The target is the putative Se/S carrier protein-like domain-containing protein from Vagococcus.

Target sequence: MNEYYLLSFDSTHQAIKSETLLKGTDYTFRLIPTPGEITAGCGLTLKTEQDVHAIVDFLKERSITWHGLYQVISESGTKVYQEIK

Starting antibody Fv, numbered sequentially along each chain: VH: EVQLVESGPALVKPTQTLTLTCSFSGFSFSGSVVIISWIRQPPGKALEWLALILNYYDFDYITYSSSLKTRLTISKDTSKSQVVLTMTNMDPVDTATYYCARDILDPEYGVGGFDLWGRGTLVTVSS VL: QPVLTQPPSASGTPGQRVTISCSGSSSNDLSYGVSWYQQVPGTAPKLLIYGSSIRPSGVPDRFSGSKSATSASLAISGLQSEDEADYYCAALDSIQADVTVFGGGTKLTVL

Here is the predicted structure of the unmutated complex.
Amino acid sequence: MNEYYLLSFDSTHQAIKSETLLKGTDYTFRLIPTPGEITAGCGLTLKTEQDVHAIVDFLKERSITWHGLYQVISESGTKVYQEIK
Amino acid sequence: EVQLVESGPALVKPTQTLTLTCSFSGFSFSGSVVIISWIRQPPGKALEWLALILNYYDFDYITYSSSLKTRLTISKDTSKSQVVLTMTNMDPVDTATYYCARDILDPEYGVGGFDLWGRGTLVTVSS
Amino acid sequence: QPVLTQPPSASGTPGQRVTISCSGSSSNDLSYGVSWYQQVPGTAPKLLIYGSSIRPSGVPDRFSGSKSATSASLAISGLQSEDEADYYCAALDSIQADVTVFGGGTKLTVL
């Protein structure tokens, strides 16, 4: 069962700022084009397969804002997107 | 040593398509995060942001001014270190100096300021 | 449409401190920070301040920026004759946050 997390942003600038800050860490992530299945203010979304809460806490401490946080479970070619509050 | 230079026609007739090229030296797209914007300034008037292209390692992201997005196309040529802006259906109100500019990449702050500008190129739209 | 409001002009004499304001609107609260640019007539703009208060390398420390709520300010201390220029603020649009918007500009005259 493949599982990963998505963090969508309201602006390209917040997405790039997040990427710049995270590159100084050992966290694993990448920016991807925003999937059509989630809501966002811009076309860039952070994808990670690690525990997303560590990344979210790191970004909160640095005053980053985001649009939404999603857990994605992919099984047999079917993806389920679940927003995490 | 690090430079941006705009090039394109000085005179365009109404309804024609404008093509502008931003050539840069002293830095490259290769292996980096680079954001290039186009900004224009009509004579005696304020600056107006038009579009950006973000080079993010293995893909690009592009955004346009909402009021002009149906007329604008931005692209890049990484082998030539160039960004190209195309603007369709030119009108005399589009007469302006057109700038390309690089967004700063601050390791602690991130982005949000144009730290490098070309000298600009004046485009006059006249019949 | 201009989202950021600046006074159209400002003036001072050499040695004075001058401030130039940049006000957001209901559609732009400056939450993503503000940048400031100096433009000497006939030349391209030059970045003075980004992130509301950060000076890039090479900008004199007599230029400073601040922000409170939905308003930002550029201060120029020890005013010099070469400071006569147009000054622009810029910020991300609060509604379409990928879009940069500029203020209308302030013409600074040094008397």

Nothing here has been tested in the laboratory: all structures and effects on binding are a model's predictions.

## Design 1: VH 110

What does the replacement VH G110->R, in CDR-H3, do to the starting design?

Result: It is predicted to be deleterious. The glycine only grazes target K17, and with arginine the model cannot place the antibody reliably. A bulky positive side chain may be unwelcome beside a lysine. The starting design remains the incumbent, the best so far.

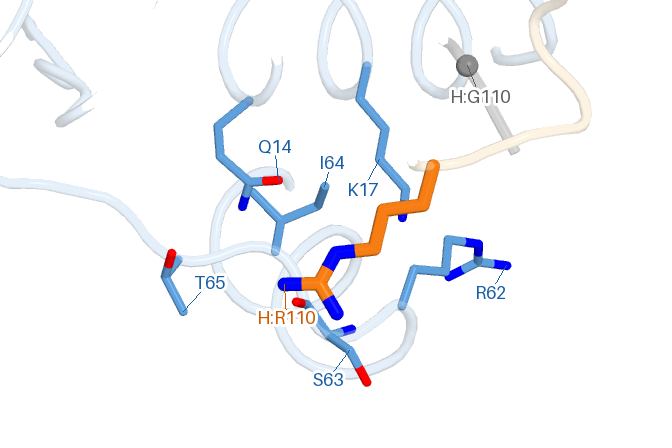
VH G110->R laid onto the earlier pose near target Q14 and K17, with the old side chain gray, the new one orange and target residues blue. The close-ups each come from a single predicted structure, whose polar contacts are dashed; only those that persist from model to model count as bonds in the text.

## Design 2: VH 54

How does VH L54->S, in CDR-H2, compare with the incumbent?

Result: The replacement is predicted to be neutral and is not kept. Leucine rests against target I16, whereas serine makes no lasting contact. The pose shifts: VH V111 and VL Y32 lose contacts, while VH Y56, P107 and E108 gain them with target L44, T20 and K17, respectively. These changes may offset one another.

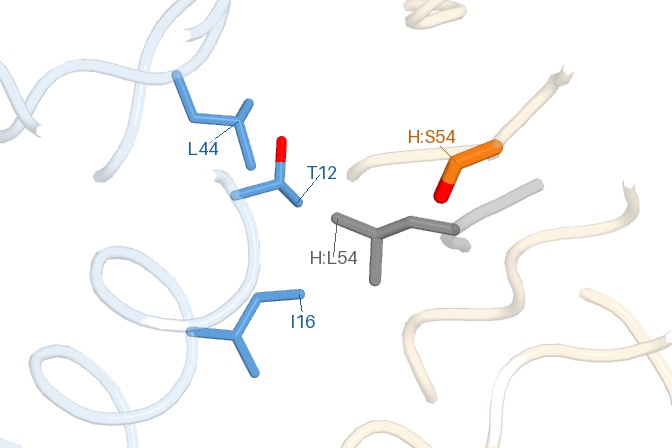
VH L54->S with target T12, I16 and L44.

## Design 3: VL 98

What follows from VL D98->T, in CDR-L3?

Result: This design is a poorer predicted binder, so the incumbent stays. Aspartate lies against target S11 and T12 and hydrogen-bonds to T12, including its backbone. The threonine design has no dependable pose, perhaps because a short, uncharged side chain cannot stand in for the carboxylate.

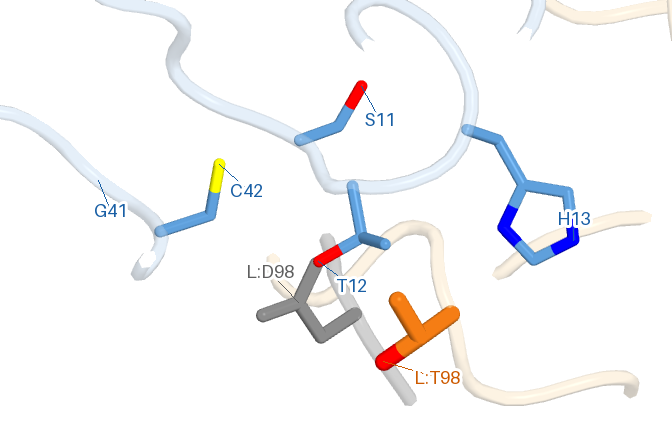
VL D98->T with target S11, T12 and H13.

## Design 4: VH 61

How does VH Y61->L, in CDR-H2, fare?

Result: It is a better predicted binder and becomes the incumbent. Tyrosine touches target T12, G43 and L44; leucine keeps G43 and L44 but leaves T12. Nearby, VL Y32 takes over contact with target S11 from VL A97 and D98, and VH L54 leaves target I16. A compact aliphatic side chain may fit against G43 and L44 more easily than a ring.

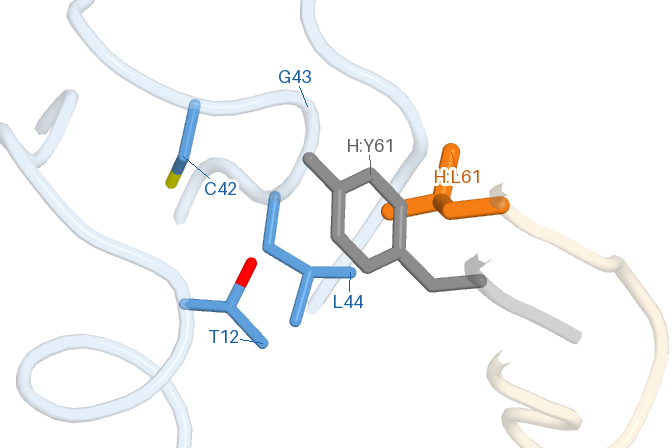
VH Y61->L with target T12, G43 and L44.

## Design 5: VH 105

What is the effect of VH L105->M, in CDR-H3?

Result: Predicted binding is essentially unchanged, and leucine stays. Methionine settles against target I16, which leucine only brushes, and VH L54 regains I16 too. Extra hydrophobic contact here evidently need not bring a gain.

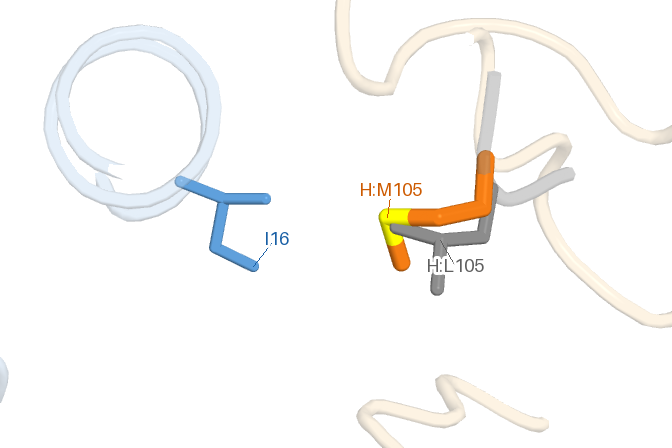
VH L105->M with target I16.

## Design 6: VH 103

Does VH D103->L, in CDR-H3, change predicted binding?

Result: The replacement is predicted to be deleterious and is dropped. Neither residue touches the target consistently. Around it, VH L105 takes the place of VH V111 against target H13 and I16, VH Y56 gains I16, and VH L54 leaves target L44. These exchanges do not clearly explain the loss; aspartate may help shape the loop.

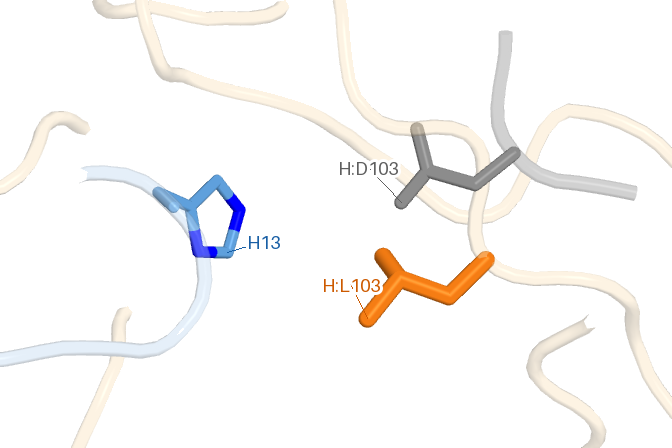
VH D103->L with target H13.

## Design 7: VH 59

What happens with VH F59->W, in CDR-H2?

Result: Tryptophan gives a poorer predicted binder, and phenylalanine is retained. Both rings lie on the hydrophobic patch of target I32, P33 and L44, so the contacts do not account for the difference. The larger ring may simply fit less comfortably.

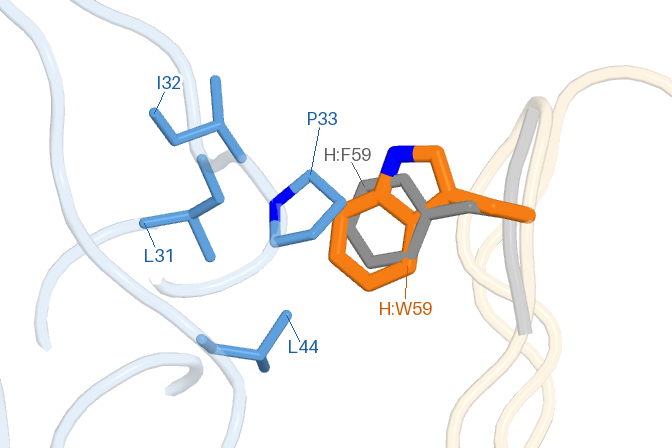
VH F59->W with target L31, I32, P33 and L44.

## Design 8: VH 106

How does the incumbent respond to VH D106->Y, in CDR-H3?

Result: The predicted effect is neutral, and the replacement is set aside. Aspartate skims target T20, and tyrosine finds no stable partner. Among other rearrangements, VH D103 gains a hydrogen bond to target H13 while VH Y57 loses one to target K23. Position 106 seems to contribute little directly.

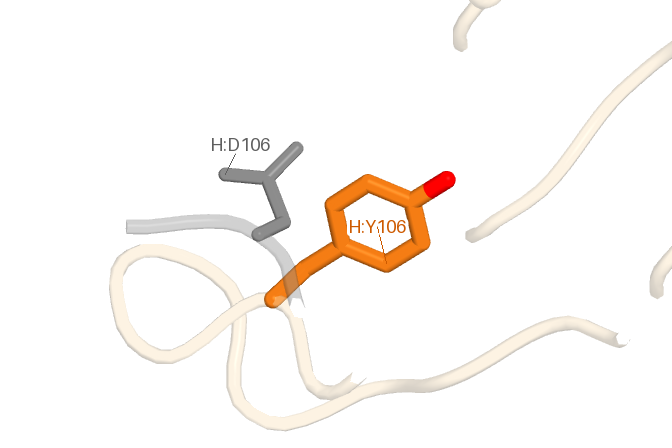
VH D106->Y with the old binder laid onto the new pose and no target residue close enough to draw.

## Design 9: VL 98

What does VL D98->E do?

Result: It is predicted to be strongly beneficial, and this design becomes the incumbent. Aspartate hydrogen-bonds to target T12; glutamate instead lies against target C42 and hydrogen-bonds to the backbone of G43. Its extra methylene plausibly brings the carboxylate within reach of this loop, which threonine could not match.

Elsewhere, VH V33 and Y56 meet target I16, and VH D103 hydrogen-bonds to target H13. VH V111 leaves both of those residues, and VL Y32 leaves target Q14. The gain may partly reflect this wider resettling.

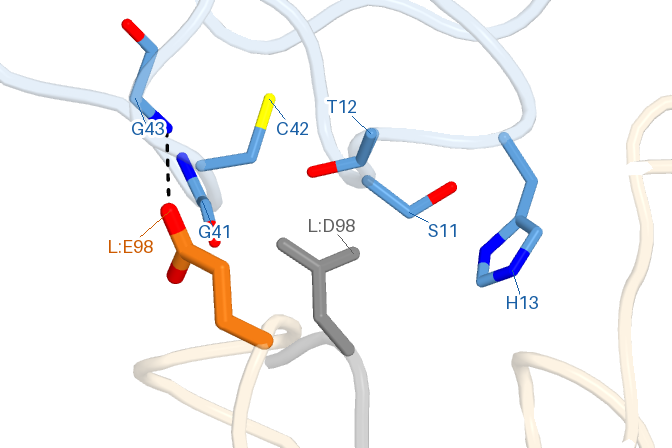
VL D98->E with target T12, C42 and G43.

## Design 10: VH 107

How does VH P107->T, in CDR-H3, compare?

Result: The design is a better predicted binder and takes over as the incumbent. Proline and threonine both sit against target T20, while VH Y56 loses target I16 and VH L105 loses target H13. No new contact explains the gain. Removing proline's backbone constraint may let the loop lie more easily along the helix.

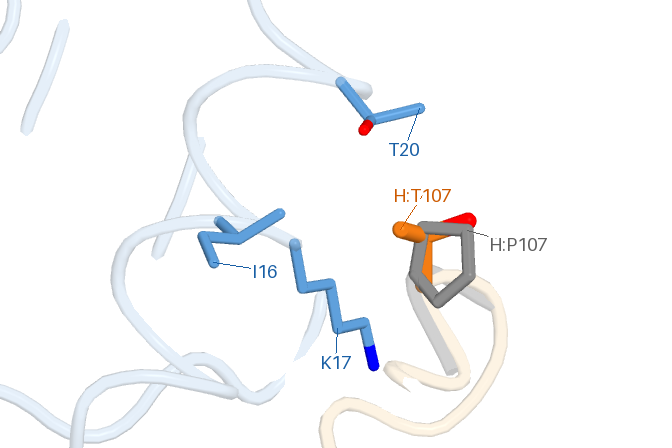
VH P107->T with target I16, K17 and T20.

## Design 11: VH 56

What comes of VH Y56->H, in CDR-H2?

Result: The replacement is predicted to be neutral, so tyrosine stays. Tyrosine hydrogen-bonds to target E19 and lies against E19, L31 and L44. Histidine preserves all of this except the L44 contact. VH L54 also leaves L44, while VH F59 gains L31. A smaller polar ring appears sufficient.

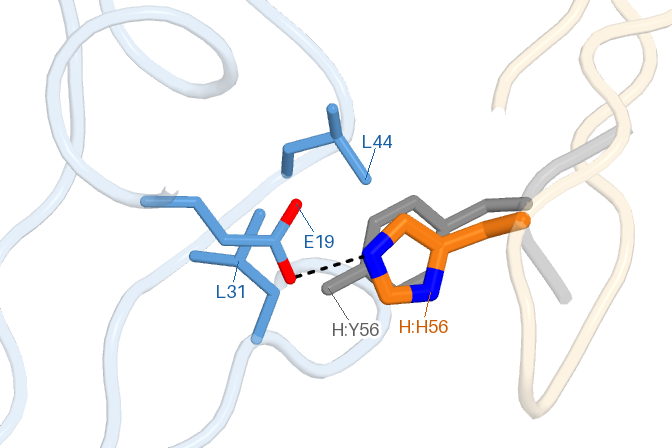
VH Y56->H with target E19, L31 and L44.

## Design 12: VH 56

And what of VH Y56->N?

Result: This is a much poorer predicted binder, and the incumbent stands. Asparagine keeps the hydrogen bond to target E19 but gives up tyrosine's packing against E19, L31 and L44. VH L54 leaves L44, and new contacts from VH Y57 and F59 do not compensate. The comparison with histidine suggests that the hydrogen bond needs a ring's surface alongside it.

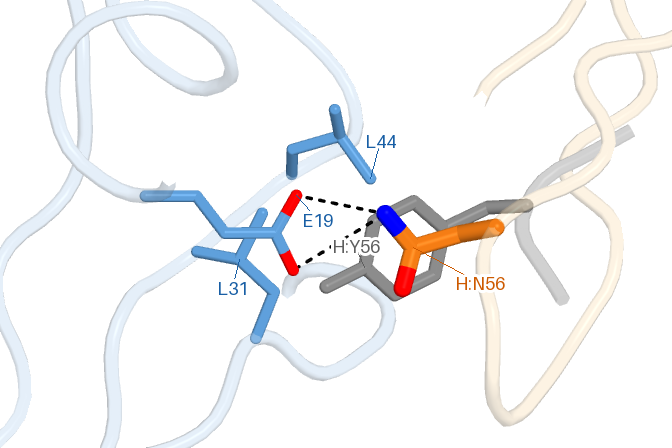
VH Y56->N with target E19, L31 and L44.

## Design 13: VL 95

Does VL I95->L, in CDR-L3, matter?

Result: It makes no appreciable difference to predicted binding and is not adopted. Either isomer only just reaches target G41, so the position of the branch probably has little to act on.

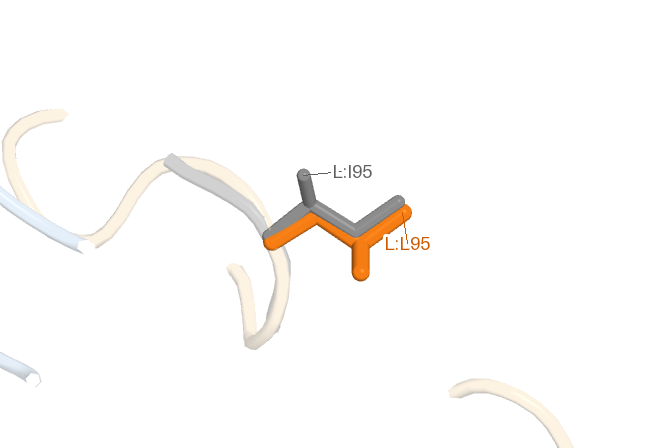
VL I95->L, with no target residue near enough to be shown.

## Design 14: VH 56

What is the outcome of VH Y56->L?

Result: The replacement is predicted to be strongly deleterious, leaving the incumbent in place. Leucine retains tyrosine's contacts with target L31 and L44 but neither touches nor hydrogen-bonds to E19. VH Y57 picks up E19, and VH D58 forms a salt bridge with target R30, without rescuing the design. Taken with asparagine and histidine, this suggests that position 56 must supply both packing and a hydrogen bond.

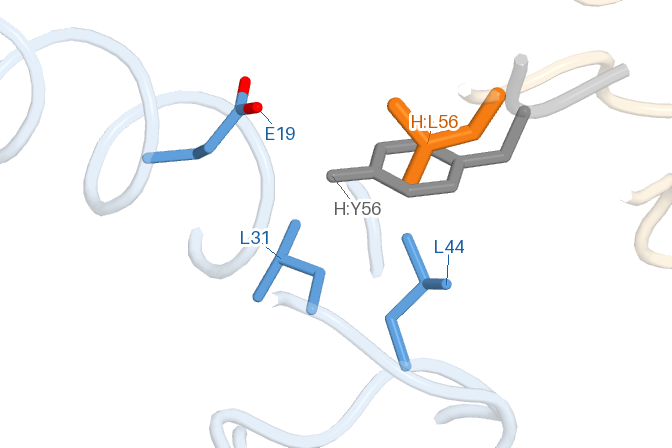
VH Y56->L with target E19, L31 and L44.

## Design 15: VH 105

How does VH L105->F fare?

Result: Phenylalanine makes a poorer predicted binder and is discarded. Leucine lightly touches target H13 and I16; the ring presses against both and against T12, and VH Y56 gains I16. Since flexible methionine is tolerated, the rigid ring may be crowding the helix.

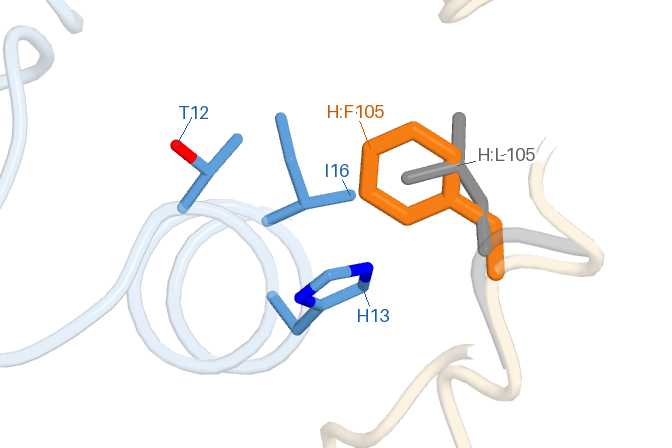
VH L105->F with target T12, H13 and I16.

## Design 16: VL 32

What does VL Y32->E, in CDR-L1, change?

Result: The predicted effect is neutral, and the incumbent is kept. Tyrosine rests on target D10, whereas glutamate puts a negative charge close to that aspartate. The contacts do not show why this costs so little; solvent may screen the repulsion.

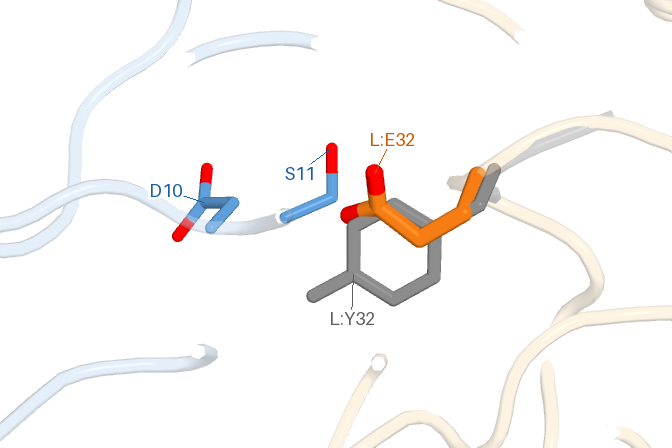
VL Y32->E with target D10 and S11.

## Design 17: VH 112

What follows from VH G112->N, in CDR-H3?

Result: It is predicted to be strongly deleterious and is not kept. Glycine makes only glancing contact with target H13, while asparagine pushes up against it. The added side chain may crowd H13, or the loop may need a backbone shape that glycine adopts most easily.

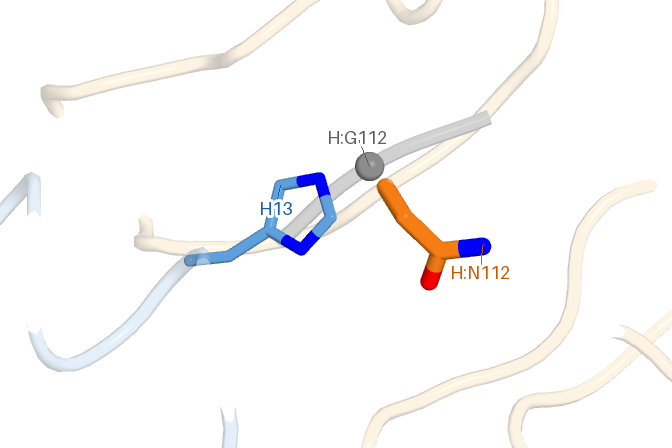
VH G112->N with target H13.

## What the target wants

The best overall is design 10, which carries VH Y61->L, VL D98->E and VH P107->T. It is a far better predicted binder than the starting design, and its interface is modelled with confidence.

Final sequence: VH: EVQLVESGPALVKPTQTLTLTCSFSGFSFSGSVVIISWIRQPPGKALEWLALILNYYDFDLITYSSSLKTRLTISKDTSKSQVVLTMTNMDPVDTATYYCARDILDTEYGVGGFDLWGRGTLVTVSS VL: QPVLTQPPSASGTPGQRVTISCSGSSSNDLSYGVSWYQQVPGTAPKLLIYGSSIRPSGVPDRFSGSKSATSASLAISGLQSEDEADYYCAALDSIQAEVTVFGGGTKLTVL

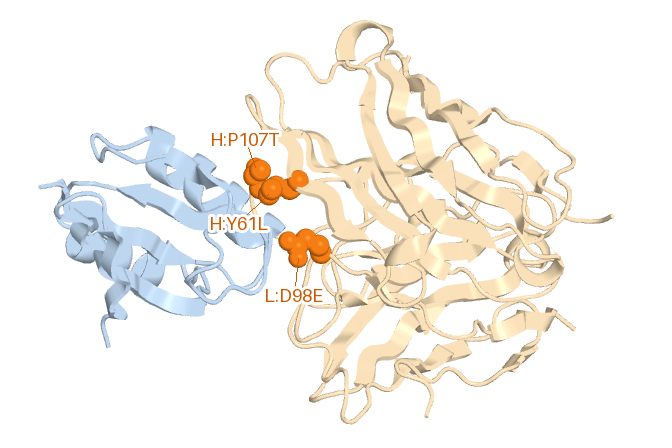
The whole final complex, with the target pale blue, the binder pale orange and the side chains that differ from the start as orange spheres.

The predictions favor a CDR-H2 that covers the hydrophobic surface of target L31, I32, P33 and L44. That means phenylalanine over tryptophan at VH 59 and leucine over tyrosine at VH 61. VH 56 does best with a polar ring, tyrosine or histidine, that both packs on target L31 and hydrogen-bonds to E19. At VL 98 the favored residue is glutamate, long enough to reach target C42 and the G43 backbone.

Along the target helix, the predictions favor aspartate at VH 103, which hydrogen-bonds to H13, and threonine over proline at VH 107, against T20. The backbones of VH E108 and G110 hydrogen-bond to target K17 and Q14, and VH V33 touches I16. The replacements tried at VH 54, VH 106, VL 32 and VL 95 make little predicted difference.

The modelled outcomes argue against a side chain at VH 56 that only packs or only hydrogen-bonds, threonine at VL 98, and leucine at VH 103. They also discourage added bulk next to the helix, whether phenylalanine at VH 105 or the larger residues tried in place of VH G110 and G112. On this target, more contact does not by itself make a better predicted binder.